Shaping a nanobody against a DUF559 domain protein

A tryptophan stands out on a loop of the target, a bacterial DUF559 domain-containing protein. Two arginines, a phenylalanine and a methionine precede it, and nearby helices complete the site. The structures and outcomes here come from computer prediction and are untested by experiment.

Target: MGIGVARKFRQTSTIPEVKLWQYLRNRRFMWLKFRRQFLVGPYVVDFVCLSHKLVIELDGGQHADQLDYDNQRTEYLENLGFRVLRFWNTDVFSQFDALLEQIRQYIDI

Starting nanobody: QVQLVESGGGLVQAGGSLRLSCAASGYTFSIYQYGWFRQAPGKEREGVAAMQTENGLTLYADSVKGRFTISRDKGKNTVYLQMDSLKPEDTATYYCAASYKDSDSDGPDQWGQGTQVTVSS

Co-folded model of the target and the binder:
Amino acid sequence: MGIGVARKFRQTSTIPEVKLWQYLRNRRFMWLKFRRQFLVGPYVVDFVCLSHKLVIELDGGQHADQLDYDNQRTEYLENLGFRVLRFWNTDVFSQFDALLEQIRQYIDI
Amino acid sequence: QVQLVESGGGLVQAGGSLRLSCAASGYTFSIYQYGWFRQAPGKEREGVAAMQTENGLTLYADSVKGRFTISRDKGKNTVYLQMDSLKPEDTATYYCAASYKDSDSDGPDQWGQGTQVTVSS
């Protein structure tokens, strides 16, 4: 059960989330296991690779007035050892190859 | 509907090099990802290297980083694994693997028959 889903997204995924998931699901990205809408503490993250402690978040930009919440969320995840990689929703459509390269670079430390 | 055929395995001394080839045939435009896996007797099959076809992204297992390189010849539908600085622990059967764009499988969709690599000390 995703408590944070109602705060950031409705129960359905957004179009950019659906697109990125098609490349991450079923070990499609370098045979790594990603999960979506996954509960980490009090927060539901868009995507996570637990084995590499990588959280991926897509942002539409309409949450600019929630900066304190986003900072607290990021600090919580980072204190657990996760790295948080954020992309704009528009990056999924206009900069997708660069987005995938950044994910690979974070995994390949 | 894809066939993968590995070649280039053999016996090599520690510190030596081998280059494995994987020739893909059939409906190869459906492949979005190639990889190399290996399995030593009594051990689980493990991933060694992966490459995405559209963007050329690669990823390596920690045990082989800096020593192995995956590459592809798009014109010949052939994927290579250059193995340098080989160690006895690299001894295994090496498998080429591929995943299709439209597959729901949780892992590779096609495997080759495997090629033996033996590294002597």

Both chains are numbered sequentially, without an antibody numbering scheme. Every substitution is in the binder.

1. Binder L59, in CDR2, rests against the target's M30, L32, I107 and D108, while G107 in CDR3 only grazes its N26 and W31. Is L59Q+G107R likely to harm binding? Yes, severe harm is predicted, and no reliable complex emerges. Glutamine may suit the greasy patch poorly, or arginine may be repelled by the target's arginines; the pair cannot tell us which.

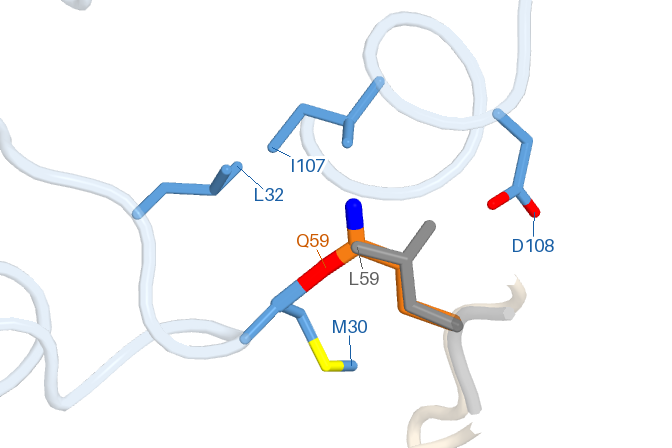
L59Q beside the target's M30, L32, I107 and D108, with the old side chain gray, the new one orange and target residues blue. Dashes in these pictures mark polar contacts in a single prediction; the text follows the consensus of the predictions, so the two can differ.

2. K101, in the binder's CDR3, merely brushes the target's R28. Does K101L give the target a stronger predicted partner? No, a weaker one, with no dependable placement. So faint a contact does not explain the loss.

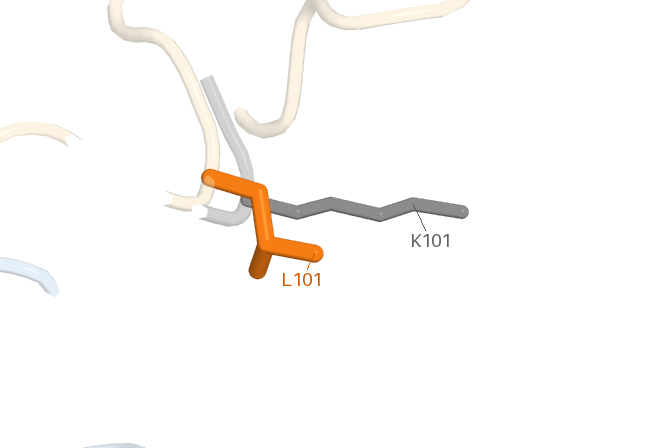
K101L, with no target residue near enough to draw.

3. Binder Y32, in CDR1, lies against the target's R28 and hydrogen-bonds to its backbone. In the model, does Y32I tighten or loosen the complex? It tightens it, and this becomes the best design so far. Isoleucine gives up the bond but stays against R28, while binder Q33 gains a bond to the backbone of target R27. Perhaps the smaller side chain lets its neighbour settle onto the loop.

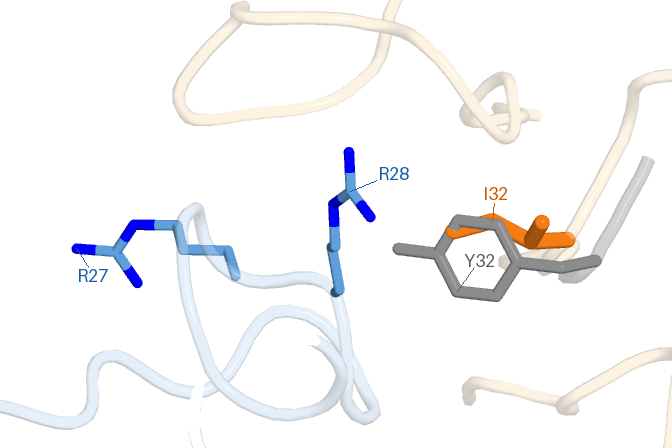
Y32I with the target's R27 and R28.

4. By now binder D104, in CDR3, only skims the target's N26. Is the D104G variant predicted to bind more strongly? No, it appears comparable, and is not kept. Glycine skims N26 too, suggesting that the acid contributes little here.

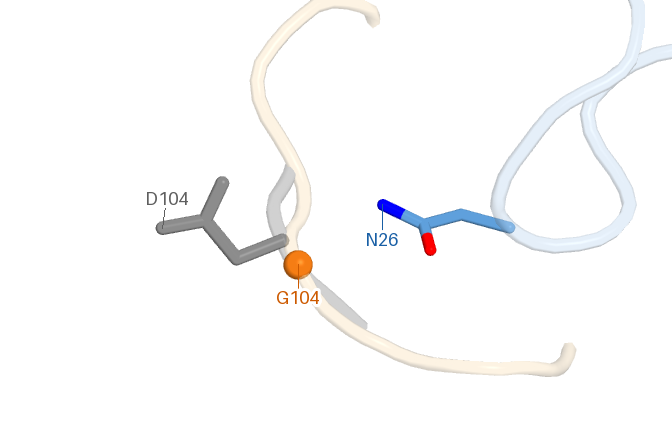
D104G near the target's N26.

5. Binder A98, at the base of CDR3, hardly meets the target's W31. If A98I were made, would it be expected to lose grip? No, its grip stays about the same, and alanine remains. Isoleucine gets no better hold on W31, and binder L57 slips off the target's F29 at no evident cost.

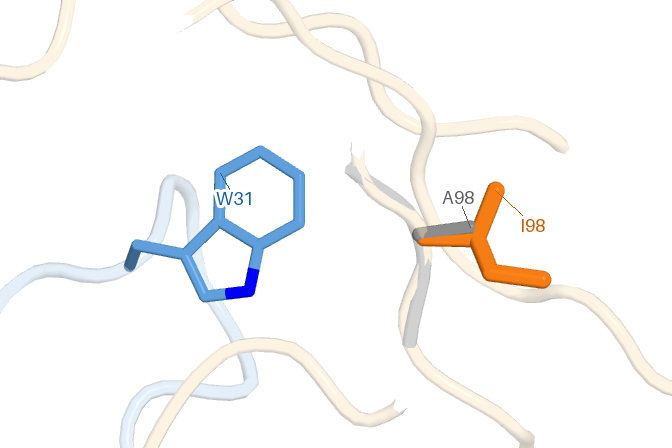
A98I near the target's W31.

6. Binder L57, in CDR2, nestles between F29 on the target's loop and L100, E101 and R104 on its helix. Is L57A likely to be harmful? Yes, the predicted damage is large, leaving no trustworthy complex. Alanine is probably too short to fill the space between loop and helix.

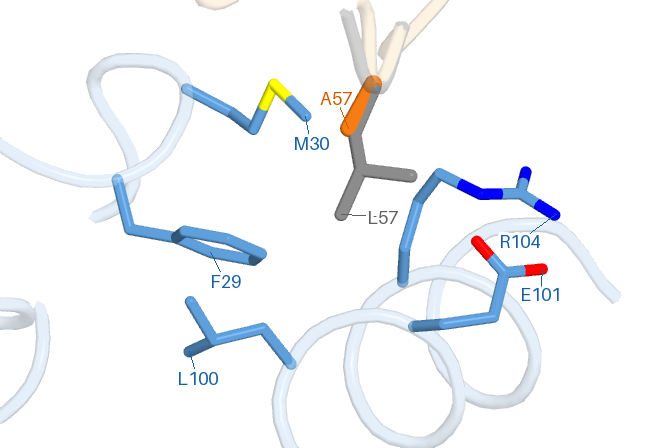
L57A laid onto the earlier pose, among the target's F29, M30, L100, E101 and R104.

7. Binder S99, in CDR3, sits against the target's W31 and hydrogen-bonds to it. Does S99W make a stronger partner in the prediction? No, a weaker one. The new ring reaches target N26, R28 and W31 and bonds to the N26 backbone, but the pose shifts. Binder Q33 leaves W31 and trades its bonds to the target's R27 and M30 backbone for one to R28. The bulk seems to displace a better arrangement.

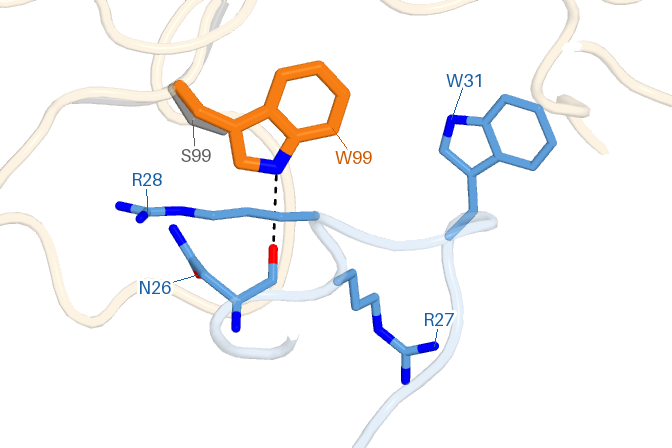
S99W with the target's N26, R27, R28 and W31, the old binder laid onto the new pose.

8. Binder N55, in CDR2, lightly touches the target's L100, and S99 still bonds to its W31. Does N55Y+S99L tighten or loosen the modelled complex? It loosens it. Tyrosine spreads over target Y23, F96, D97 and L100, and leucine meets R28 and W31. Yet the serine's bond is gone, and binder Q52 loses its hold on target R28 and F29. Crowding at 99 is plausible, though either substitution could be responsible.

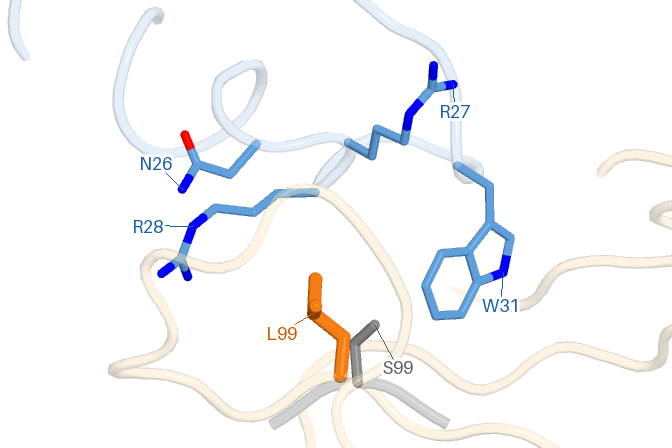
S99L with the target's N26, R27, R28 and W31.

9. Binder E54, in CDR2, grazes the target's Y23, as A98 does its W31. Is E54D+A98N predicted to bind more strongly? Yes, and it becomes the best design so far. D54 hydrogen-bonds to Y23, while N98 stays peripheral. Binder Q33 and Q52 gain bonds to the backbone of target W31 and M30 respectively. The shorter acid may meet the tyrosine at a better angle, but neither substitution is tested alone.

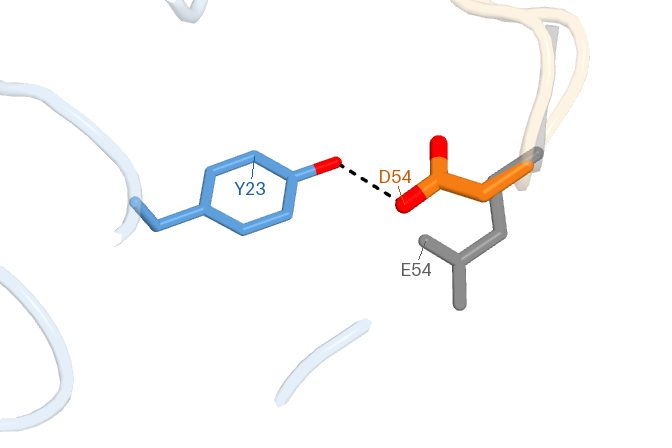
E54D beside the target's Y23.

10. Binder S99 still touches and bonds to the target's W31. Would S99M be expected to lose grip? Yes, its grip loosens. Methionine lies along target R27, R28 and W31, but binder A50 loses W31 and D106 loses its salt bridge to R27. Ring, branched and flexible replacements have all fallen short, suggesting that this spot prefers something small and polar.

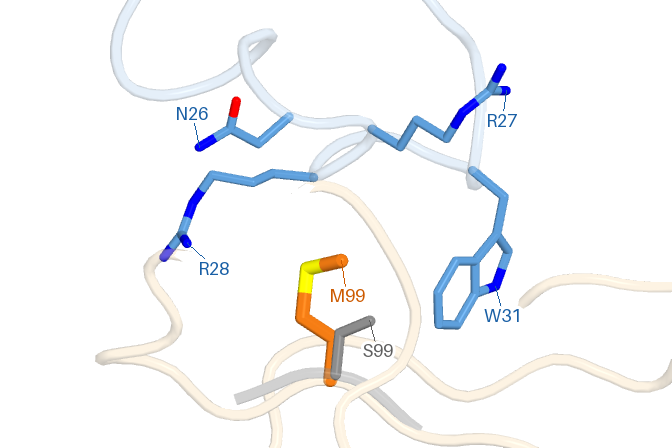
S99M with the target's N26, R27, R28 and W31.

11. Binder Q33 bonds to the backbone of the target's R27, M30 and W31, and D106 in CDR3 forms salt bridges with its R27 and K33. Is Q33E+D106R likely to hurt binding? Yes, greatly in the prediction, which finds no convincing complex. One substitution removes a hydrogen-bond donor and the other puts positive charge beside positive charge; either might be enough.

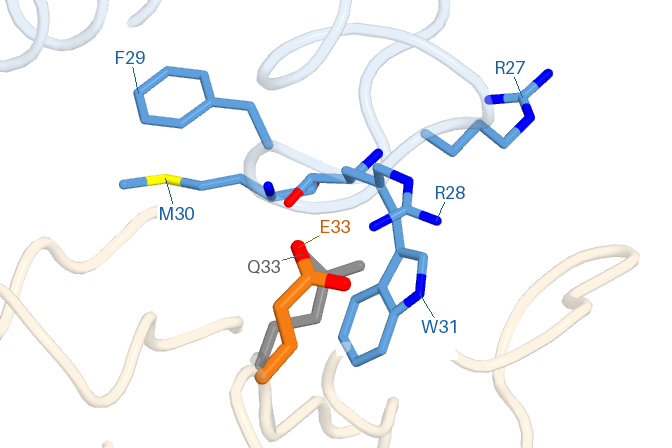
Q33E laid onto the earlier pose, beside the target's R27 through W31.

12. Binder I32 leans on the target's R28, and D54 bonds to its Y23. Does I32Y+D54E, restoring both original residues, make a stronger predicted partner? No, a far weaker one. Tyrosine still meets R28, but glutamate only grazes Y23, and the backbone bonds gained in round 9 vanish. Binder N98 apparently cannot sustain them by itself.

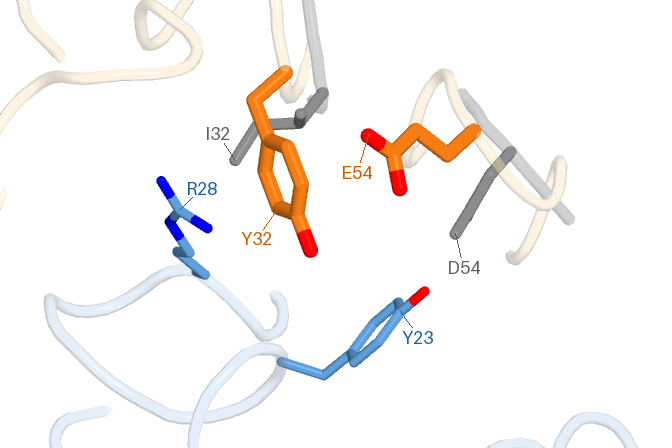
I32Y+D54E with the target's Y23 and R28.

13. Besides making three backbone bonds, binder Q33 presses against the target's R28 and W31. In the model, does Q33E alone tighten or loosen the complex? It loosens it drastically, and no credible pose remains. Glutamate has nearly the same shape but cannot normally donate hydrogen bonds to backbone carbonyls, a likely cause. This substitution suffices to account for round 11, leaving D106R unjudged.

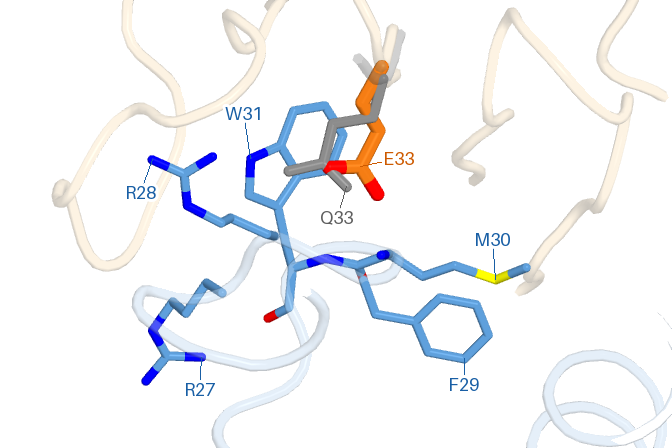
Q33E on the earlier pose, with the target's R27, R28, F29, M30 and W31.

14. Binder L59 still covers the target's M30, L32, I107 and D108. Is L59Y predicted to bind more strongly? No, far more weakly, with no reliable placement. Together with round 1, this suggests a patch suited to a compact hydrocarbon, where larger or more polar groups fit poorly.

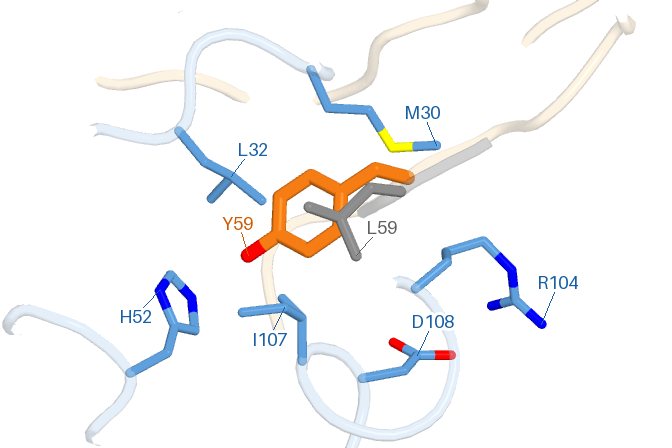
L59Y laid onto the earlier pose, with the target's M30, L32, H52, R104, I107 and D108.

15. Binder Y34 in CDR1 and A97 at the base of CDR3 each just brush the target's W31. Would Y34F+A97G be expected to lose grip? No, its grip is about unchanged, and the pair is set aside. Both remain at the fringe of W31. Binder D106 gains a backbone bond to target R27 and loses its bridge to K33, among small changes that may cancel.

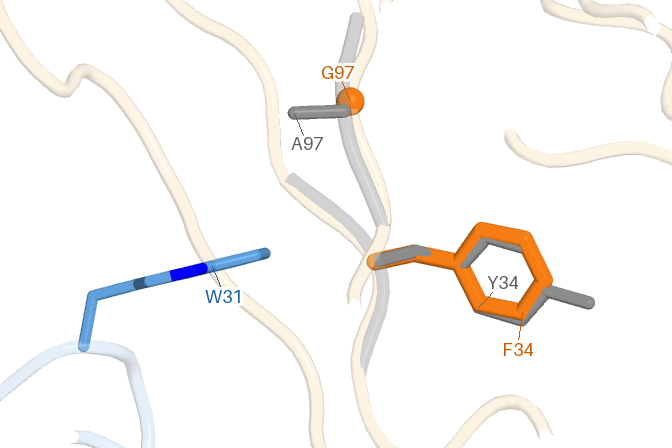
Y34F+A97G near the target's W31.

16. In CDR3, binder D102 skims the target's R28, and G107 its N26, R27 and W31. Is D102K+G107I likely to be harmful? No, it is predicted to help, giving a new best design so far. Binder I107 settles against R28, while K102 makes no lasting contact. Binder S99 lets go of W31, and D109 hydrogen-bonds to it instead. Covering the arginine's hydrocarbon stem may help, though the credit belongs to the pair.

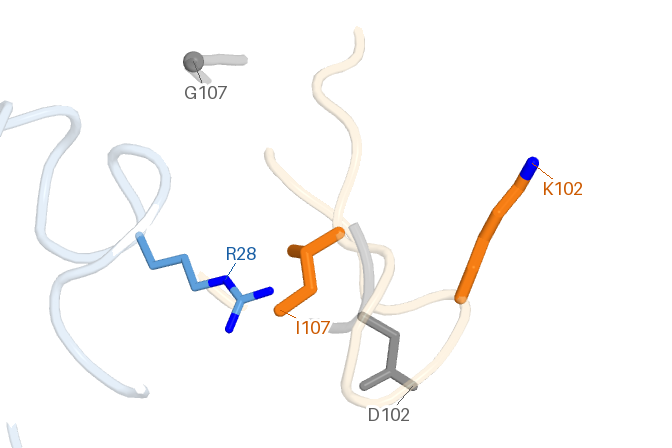
D102K+G107I with the target's R28, the old binder laid onto the new pose.

17. Binder N55 now hydrogen-bonds to the target's Y23. Does N55D offer a stronger predicted partner? No, a much weaker one, without a dependable complex. A second acid next to binder D54, and near the target's D97, probably brings too much negative charge together.

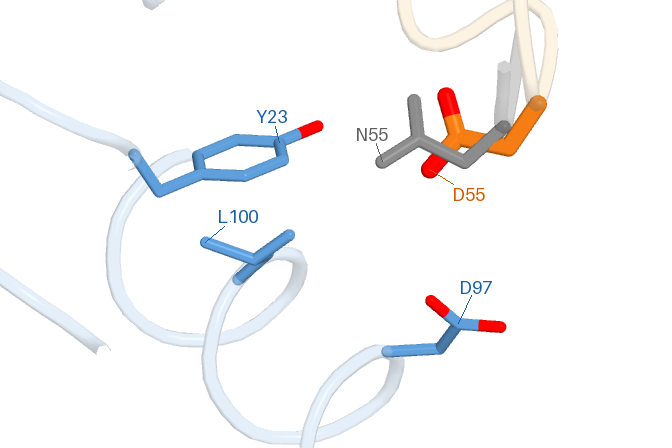
N55D laid onto the earlier pose, with the target's Y23, D97 and L100.

18. Binder L57 contacts the target's F29, M30, L100 and E101, while T58 grazes its M30, R104 and D108. Does L57F+T58V tighten or loosen the modelled complex? It loosens it. Phenylalanine gains R104 but loses F29, and valine stays marginal. The ring may fit the hollow less well than leucine, although T58V could contribute.

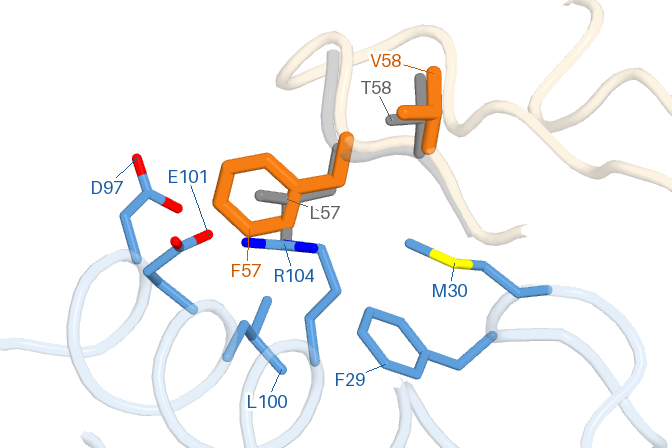
L57F+T58V with the target's F29, M30, D97, L100, E101 and R104.

The best design overall comes from round 16 and carries Y32I+E54D+A98N+D102K+G107I. It is predicted to bind far better than the start, with moderate confidence in its interface.

Final nanobody: QVQLVESGGGLVQAGGSLRLSCAASGYTFSIIQYGWFRQAPGKEREGVAAMQTDNGLTLYADSVKGRFTISRDKGKNTVYLQMDSLKPEDTATYYCANSYKKSDSDIPDQWGQGTQVTVSS

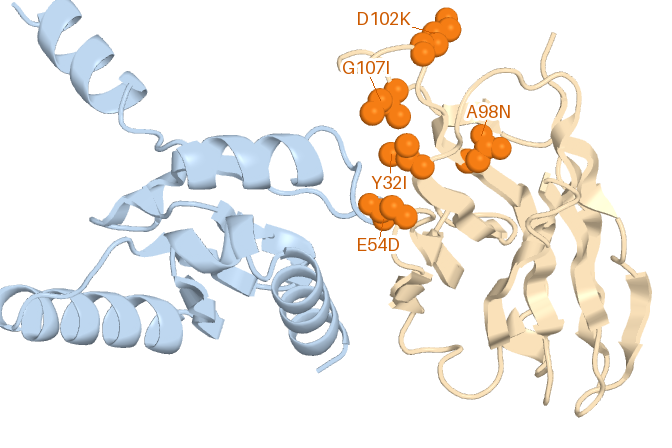
The final complex, target pale blue and binder pale orange, with side chains that differ from the start as orange spheres.

What, then, does this target want? The predictions favor neutral amides that bond to its loop backbone, above all binder Q33, supported by Q52. They favor leucines at binder 57 and 59, against the target's F29, M30, L32, L100 and I107. The target's W31 is surrounded by binder Q33, F37, A50 and A97, with a hydrogen bond from D109. Its R28 suits isoleucine at binder 32 and perhaps 107, and its Y23 pairs with a short acid at 54 and a neutral amide at 55.

The predictions disfavor acids at binder 33 or 55, alanine at 57, tyrosine at 59, leucine at 101 and bulky side chains at 99. In these models, a side chain that touches more of the target often costs its neighbours their hold.